Client: My target is a DNA alkylation repair protein from an unclassified Aureispira, possibly one domain of it: MDSQQITAELSTFLSAHQNPVDAPIMAGYMRNQFDFFGLKKPARQKLCKSFWETRTRPTLEELPSLVQALWESPYRELQYHALDLMHQSIKKSSPSWLNLWEQLVVQKSWWDTVDYLAPRLIGAMLLKYPKHTIPYTQKWIESDNFWLQRVAIIFQLKYKDKTNQQILFDYILGRADSKEFFVQKASGWALREYSKTNAEAVIHFTTSYQDLLSPLTYREARKWMKKQDLI

The starting binder is a nanobody: QVQLVESGGGLVQAGGSLRLSCAASGFKFFLYDVHWYRQAPGKEREWVAAINGPGDKTHYADSVKGRFTISRDNAKNTVYLQMNSLKPEDTAVYYCNVERRLLGILLSEYWGQGTQVTVSA

The predicted pose of the binder on its target:
Amino acid sequence: MDSQQITAELSTFLSAHQNPVDAPIMAGYMRNQFDFFGLKKPARQKLCKSFWETRTRPTLEELPSLVQALWESPYRELQYHALDLMHQSIKKSSPSWLNLWEQLVVQKSWWDTVDYLAPRLIGAMLLKYPKHTIPYTQKWIESDNFWLQRVAIIFQLKYKDKTNQQILFDYILGRADSKEFFVQKASGWALREYSKTNAEAVIHFTTSYQDLLSPLTYREARKWMKKQDLI
Amino acid sequence: QVQLVESGGGLVQAGGSLRLSCAASGFKFFLYDVHWYRQAPGKEREWVAAINGPGDKTHYADSVKGRFTISRDNAKNTVYLQMNSLKPEDTAVYYCNVERRLLGILLSEYWGQGTQVTVSA
Repeated sequence: MDSQQITAELSTFLSAHQNPVDAPIMAGYMRNQFDFFGLKKPARQKLCKSFWETRTRPTLEELPSLVQALWESPYRELQYHALDLMHQSIKKSSPSWLNLWEQLVVQKSWWDTVDYLAPRLIGAMLLKYPKHTIPYTQKWIESDNFWLQRVAIIFQLKYKDKTNQQILFDYILGRADSKEFFVQKASGWALREYSKTNAEAVIHFTTSYQDLLSPLTYREARKWMKKQDLI
Repeated sequence: QVQLVESGGGLVQAGGSLRLSCAASGFKFFLYDVHWYRQAPGKEREWVAAINGPGDKTHYADSVKGRFTISRDNAKNTVYLQMNSLKPEDTAVYYCNVERRLLGILLSEYWGQGTQVTVSA
């Protein structure tokens, strides 16, 4: 498979269906960091499905190269499609894809791609192969790159009762002094989500460490429990 | 630069008390469990007490239970060992040790230089 050729063909196909009203709105929502064709998720997924119906889909061995080519595109919908392709193959994928996902987190980084990668791809892989959790997530929480820090905080968002509480709390505390909004918000979000499974643990954690947590993290962490009158 | 410095040692008569301190800097102290160890001349280093990161779980060697109390102040990056009812057999160099583990894996560990405690009969 020629990944550059397929990417060019998909880009041309999506461009032919661009929405000039929505494109600048979608770009503006992402602070004009990326170009958009203007294809919202339902339209994008339908068009991408149609594109592949007349073509041979990539093998697992071919998919990383195609994803990298899609990630090089200036058009954000191609990164969204790369994420969808990887998610569709997640059950057959190997832990070696963690290296690819690490690279994608730090390339063309924004919350839209990072918050897909972390729980839906990385989190799914680490649940299946838990021996890889500490080596990768420890590196990420200790990184100077705050998108990698955010991944280490939120990769367990979908784990519910399978959440490793010690890892979650250790990583949030490790970045409790961060002034970065995306880290503070991620910590609050991960705690809020975990409180839906173990409210008592989150109450104890936030009470014990209130002086170390940012006000944003503290407030966001307790938000769901307050709405449920649990606190 | 990582620093872990014990203080508060000295000479005390049996039955007396001392308060040891261990001050930390250069790392995120509140992530670490803290242990006190001691080593008398010619003997193996022995574990004395431990406190977890939050400070809400403590453990003691049988030889010091009821006499020693470990505590920590995470705002000051300091751990304390209150030693009461001291005996001559408590004479040793006391070391603070900090370690960080996740799922049984030792991620990092630091030792202080030690502070001498001498209990006279």

Where do they meet?

Consultant: At a mostly helical site, though every structure and outcome here is a computational prediction and none comes from an assay. Numbering runs sequentially along each chain, without an antibody scheme.

The target offers hydrophobic side chains, including Ile134, Ile167, Tyr171 and Leu173, alongside the acidic Glu142 and Asp170. The binder's CDR3 brings Leu102, Leu103, Ile105 and Leu107 for packing, and Arg100 for the two acids. In CDR1, Phe30 and Leu31 lie against target Leu173, while Lys28 pairs with target Asp177. CDR2 reaches target His204 and Tyr209.

Client: What happens with Leu31Met in CDR1 and Leu102Phe in CDR3?

Consultant: That variant ranks far worse than the start. Binder Leu31 rests on target Asp170 and Leu173, and Leu102 nestles among target Ile134, Gln166, Ile167, Asp170 and Tyr171. With both replaced, no reliable binding pose emerges. A rigid ring may fit poorly at 102, but this pair cannot separate the two effects.

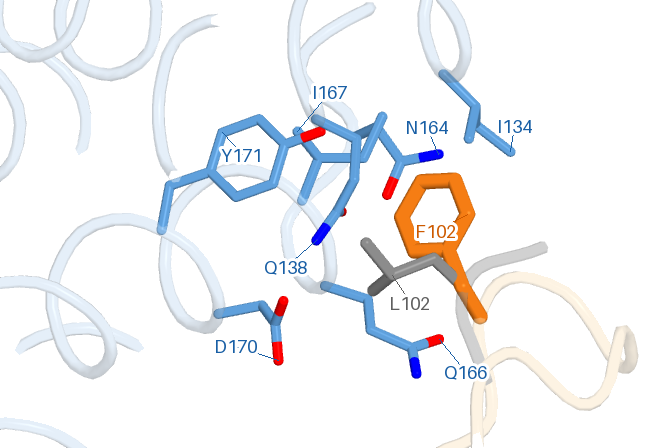
Leu102Phe near target Ile134, Ile167 and Tyr171, with the old side chain gray, the new one orange and target residues blue. The close-ups each come from a single predicted structure, whose polar contacts are dashed; the text goes by what most predictions agree on, which may be fewer bonds.

Client: And Arg100Asn in CDR3?

Consultant: Predicted affinity decreases sharply. Arg100 forms salt bridges with target Glu142 and Asp170, and the variant cannot be placed with confidence. Short, neutral asparagine presumably lacks the reach and charge for these acids.

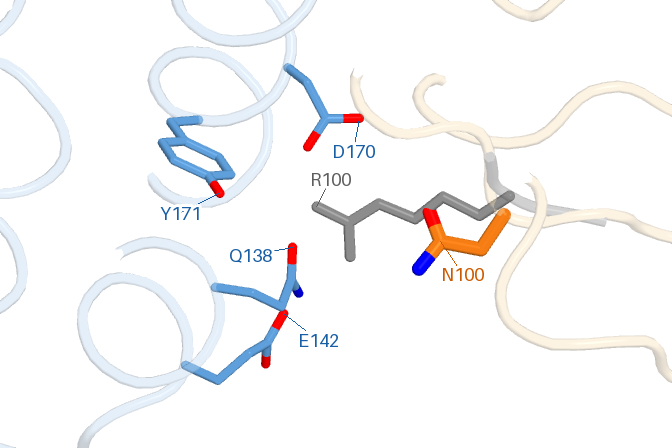
Arg100Asn near target Glu142 and Asp170, with the variant laid onto the earlier design's pose.

Client: What about Leu31Val?

Consultant: It is computed to be strongly unfavorable, leaving no dependable pose. Valine is still hydrophobic, but it is shorter and branches next to the backbone, so it may fail to reach target Asp170 and Leu173 as leucine does.

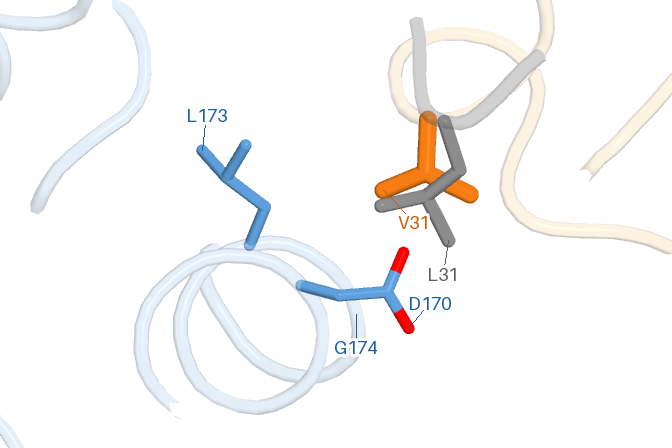
Leu31Val beside target Asp170, Leu173 and Gly174.

Client: How does Asp56Arg in CDR2 fare together with Arg100Gly?

Consultant: This is a much poorer predicted binder, so the start remains the working design. The substitutions remove the aspartate that hydrogen-bonds to target His204 and the arginine that bridges target Glu142 and Asp170, and the pose becomes uncertain. Given Arg100Asn, losing that arginine could be enough, which leaves the effect of Arg56 unknown.

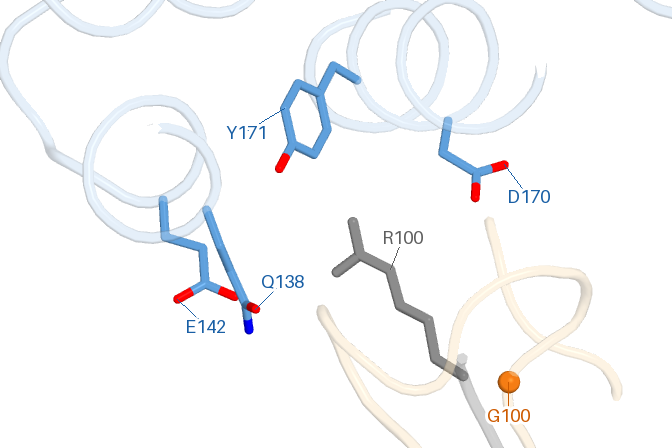
Arg100Gly beside target Gln138, Glu142 and Asp170.

Client: What about Leu31Met with Gly53Phe in CDR2?

Consultant: Predicted binding is improved, and both substitutions enter the working design. Met31 keeps leucine's contacts with target Asp170 and Leu173 and adds Gly174, plausibly because its flexible chain extends farther. Phe53, like the glycine before it, only grazes target Tyr209. Binder Leu103 also gains contact with target Gln166.

Neither substitution can take sole credit. Still, methionine is acceptable here, which points toward Leu102Phe as the problem in the earlier pair.

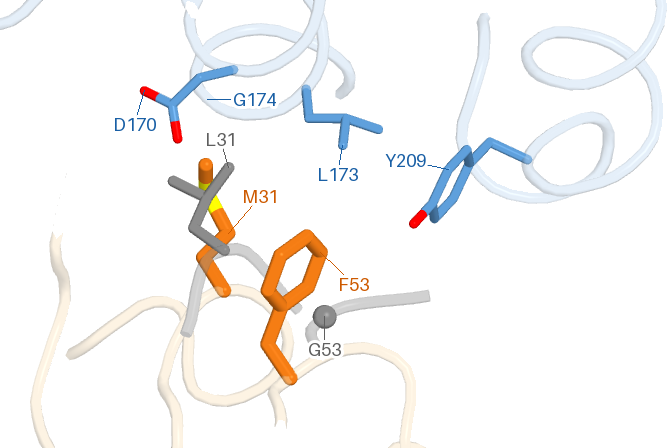
Leu31Met and Gly53Phe with target Asp170, Leu173, Gly174 and Tyr209.

Client: What does Tyr32Arg do in CDR1?

Consultant: Predicted affinity increases, and Arg32 joins the working design. Tyrosine has no consistent target contact, whereas arginine forms a salt bridge with target Glu142.

The pose also shifts. Binder Phe30 gains packing against target Glu142, Gly174 and Arg175. Binder Lys28 gives up its salt bridge to target Asp177 and its hydrogen bond to the Gly174 backbone, but escapes the like charge of Arg175. The gain probably reflects this rearrangement as well as the new charge pair.

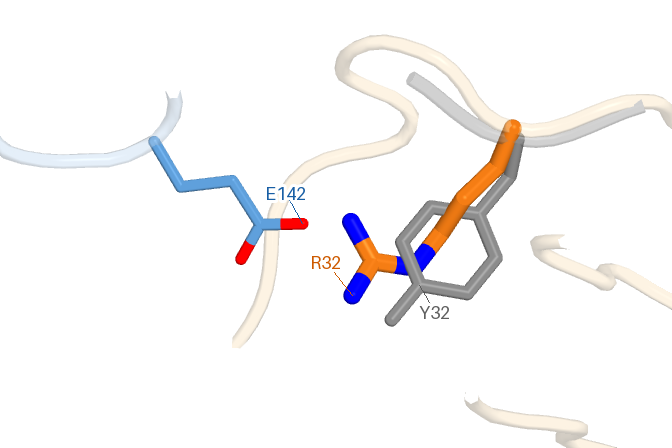
Tyr32Arg beside target Glu142, with the old binder laid onto the new pose.

Client: Suppose Arg32Tyr is combined with Leu107Ile in CDR3?

Consultant: The variant ranks worse than the working design. The bridge from position 32 to target Glu142 disappears and the pose shifts, with binder Lys28 regaining its old bonds and Phe30 losing its new packing. Ile107 keeps leucine's contact with target Gln138 but misses Ile134. Undoing Arg32 may well explain the decline, so the cost of isoleucine is unclear.

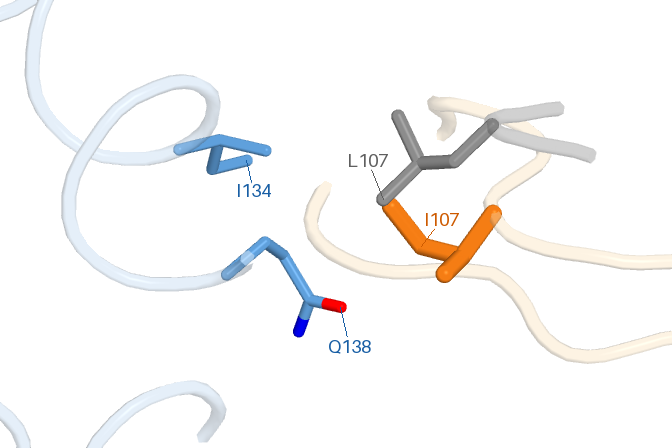
Leu107Ile beside target Ile134 and Gln138.

Client: And Phe53Glu?

Consultant: Predicted binding is greatly reduced, with no trustworthy pose. In the working design, Phe53 now lies against target Asp170 and Leu173. Glutamate would put a negative charge beside an acid and a hydrophobic side chain, a likely mismatch with both.

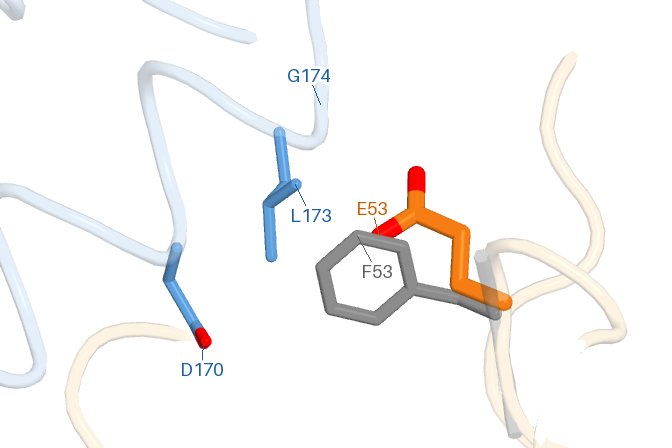
Phe53Glu near target Asp170 and Leu173, with the variant laid onto the earlier design's pose.

Client: How about Asp56Gly?

Consultant: That substitution is computed to be unfavorable. In the current pose, Asp56 hydrogen-bonds to target Tyr209 and rests against it. Glycine has no side chain and keeps no stable contact, suggesting that the interaction with this tyrosine is useful.

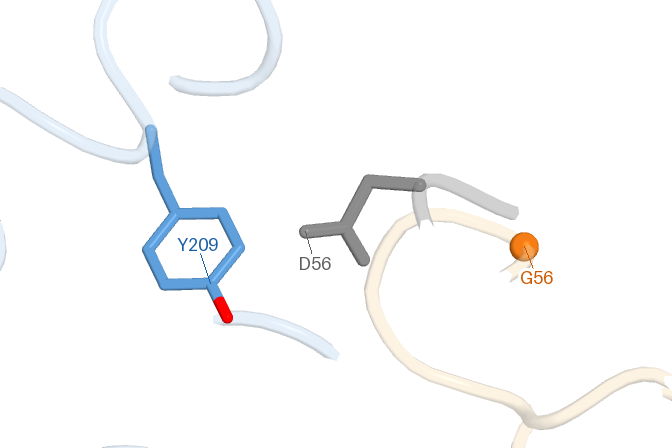
Asp56Gly beside target Tyr209.

Client: What comes of Leu103Tyr in CDR3?

Consultant: It ranks far worse. Leucine touches target Ile134, Gln166 and Ile167. Tyrosine keeps the latter two and adds packing and a hydrogen bond with target Asn164, but loses Ile134. Apparently the new polar contact cannot replace the fit of a compact aliphatic side chain.

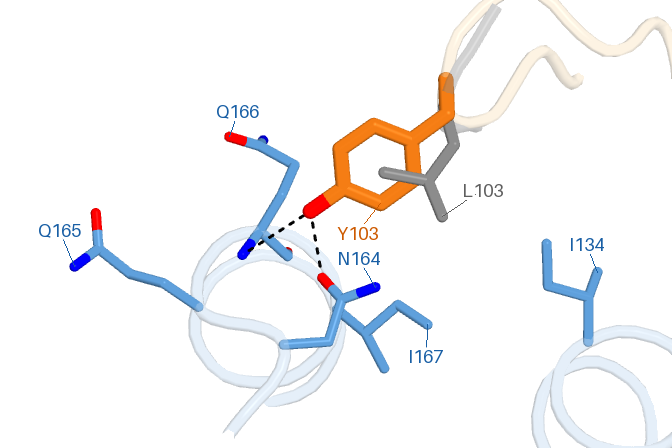
Leu103Tyr among target Ile134, Asn164, Gln166 and Ile167.

Client: And Asp56Val together with Leu107Trp?

Consultant: Predicted affinity decreases steeply. Val56 lies against target Tyr209 and Leu212 but cannot make aspartate's hydrogen bond. Trp107 has no lasting contact, whereas leucine meets target Ile134 and Gln138. Although binder Leu102 picks up Gln138, binder Arg100 loses its hydrogen bond to that residue and its salt bridge to target Asp170. The bulky indole may disturb CDR3, but either substitution could contribute.

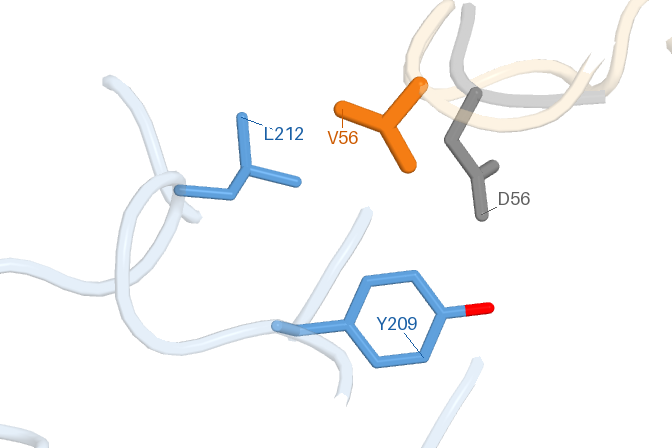
Asp56Val beside target Tyr209 and Leu212.

Client: What about Arg32Pro?

Consultant: The result is a far poorer predicted binder with no convincing placement. Proline cannot form the salt bridge to target Glu142, and its ring restricts the backbone, which may distort CDR1.

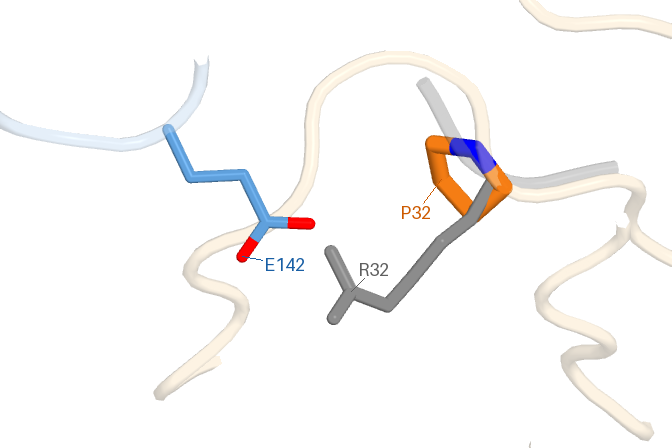
Arg32Pro near target Glu142, with the variant laid onto the earlier design's pose.

Client: How does Arg32Tyr fare alongside Ile105Val in CDR3?

Consultant: The pair is computed to be strongly unfavorable. Tyr32 again forfeits the bridge to target Glu142, and the pose shifts. Binder Lys28 recovers its bonds, while Phe30 trades target Glu142, Gly174 and Arg175 for Leu173. Position 105 only brushes target Ile134 with either side chain, so its contacts do not explain why this drop exceeds that of the other Arg32Tyr pair.

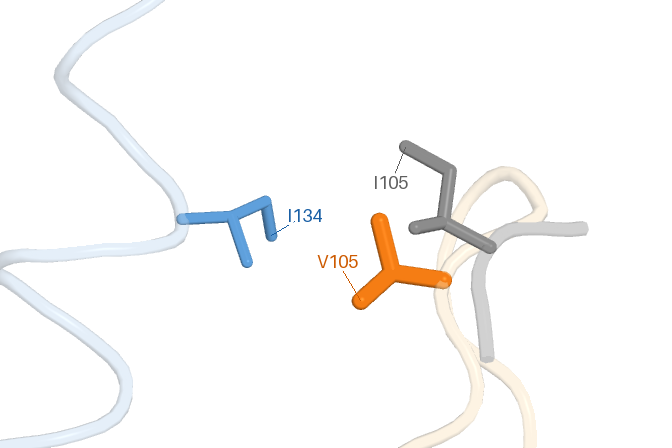
Ile105Val beside target Ile134.

Client: What happens with Phe53Tyr and Asp56Ser?

Consultant: Predicted binding is essentially unchanged, and the working design keeps Phe53 and Asp56. Tyr53 retains the ring's packing against target Asp170 and Leu173, adds Gly174, and hydrogen-bonds to both the side chain and backbone of Asp170. Ser56 loses the hydrogen bond to target Tyr209 and only skims it and Leu212. Binder Leu103 also loses target Ile134. Gains and losses may cancel, though neither substitution is seen alone.

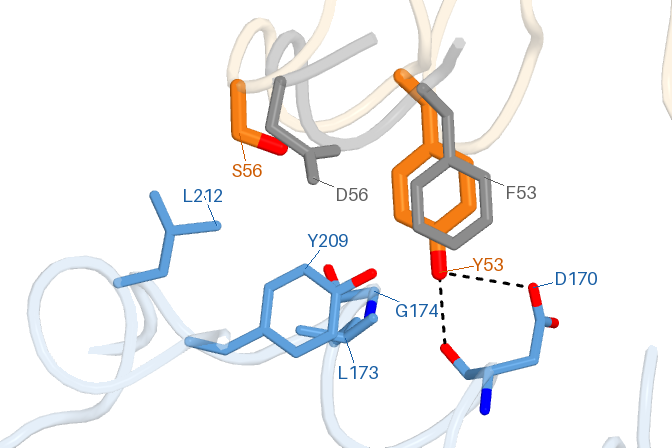
Phe53Tyr and Asp56Ser with target Asp170, Leu173, Gly174, Tyr209 and Leu212.

Client: And Arg32Asn?

Consultant: Predicted binding is much reduced, and no clear pose remains. Asparagine is polar but cannot replace arginine's salt bridge to target Glu142. Since tyrosine supports a pose without that bridge, side-chain size or loop shape may matter too.

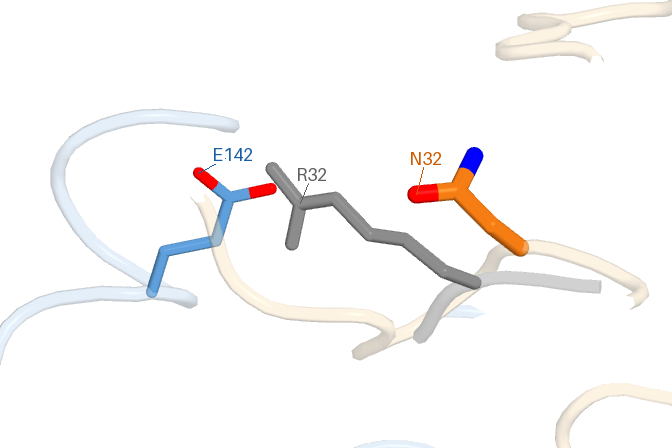
Arg32Asn beside target Glu142.

Client: Which design is best overall?

Consultant: The one carrying Leu31Met, Tyr32Arg and Gly53Phe. It ranks far better than the start, and its interface is predicted with confidence: QVQLVESGGGLVQAGGSLRLSCAASGFKFFMRDVHWYRQAPGKEREWVAAINFPGDKTHYADSVKGRFTISRDNAKNTVYLQMNSLKPEDTAVYYCNVERRLLGILLSEYWGQGTQVTVSA

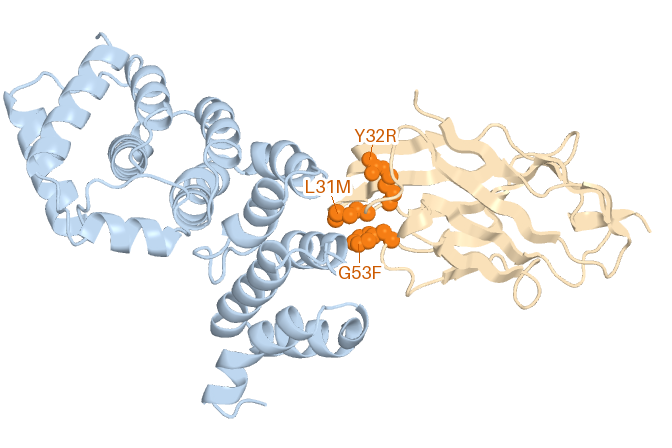
The final complex, with the target pale blue, the binder pale orange and the side chains from Leu31Met, Tyr32Arg and Gly53Phe as orange spheres.

Client: So what does this target want from a binder?

Consultant: The predictions favor long, positive side chains facing its acids. In the final design, binder Arg32 pairs with target Glu142, while binder Arg100 pairs with target Asp170 and hydrogen-bonds to Gln138.

Around those charges, they favor hydrophobic packing. Binder Phe30 and Met31 cover the area around target Ile141 and Gly174, and an aromatic ring at 53 meets target Asp170 and Leu173. Binder leucines 102, 103 and 107 gather around target Ile134, between them also reaching Gln138, Gln166, Ile167 and Tyr171. Binder Asp56 supplies a hydrogen bond to target Tyr209.

The predictions argue against short neutral residues at 32 or 100, valine at 31, glutamate at 53 and glycine at 56. They also disfavor swapping the CDR3 leucines for aromatics, most directly at 103, since the evidence at 102 and 107 comes from paired substitutions.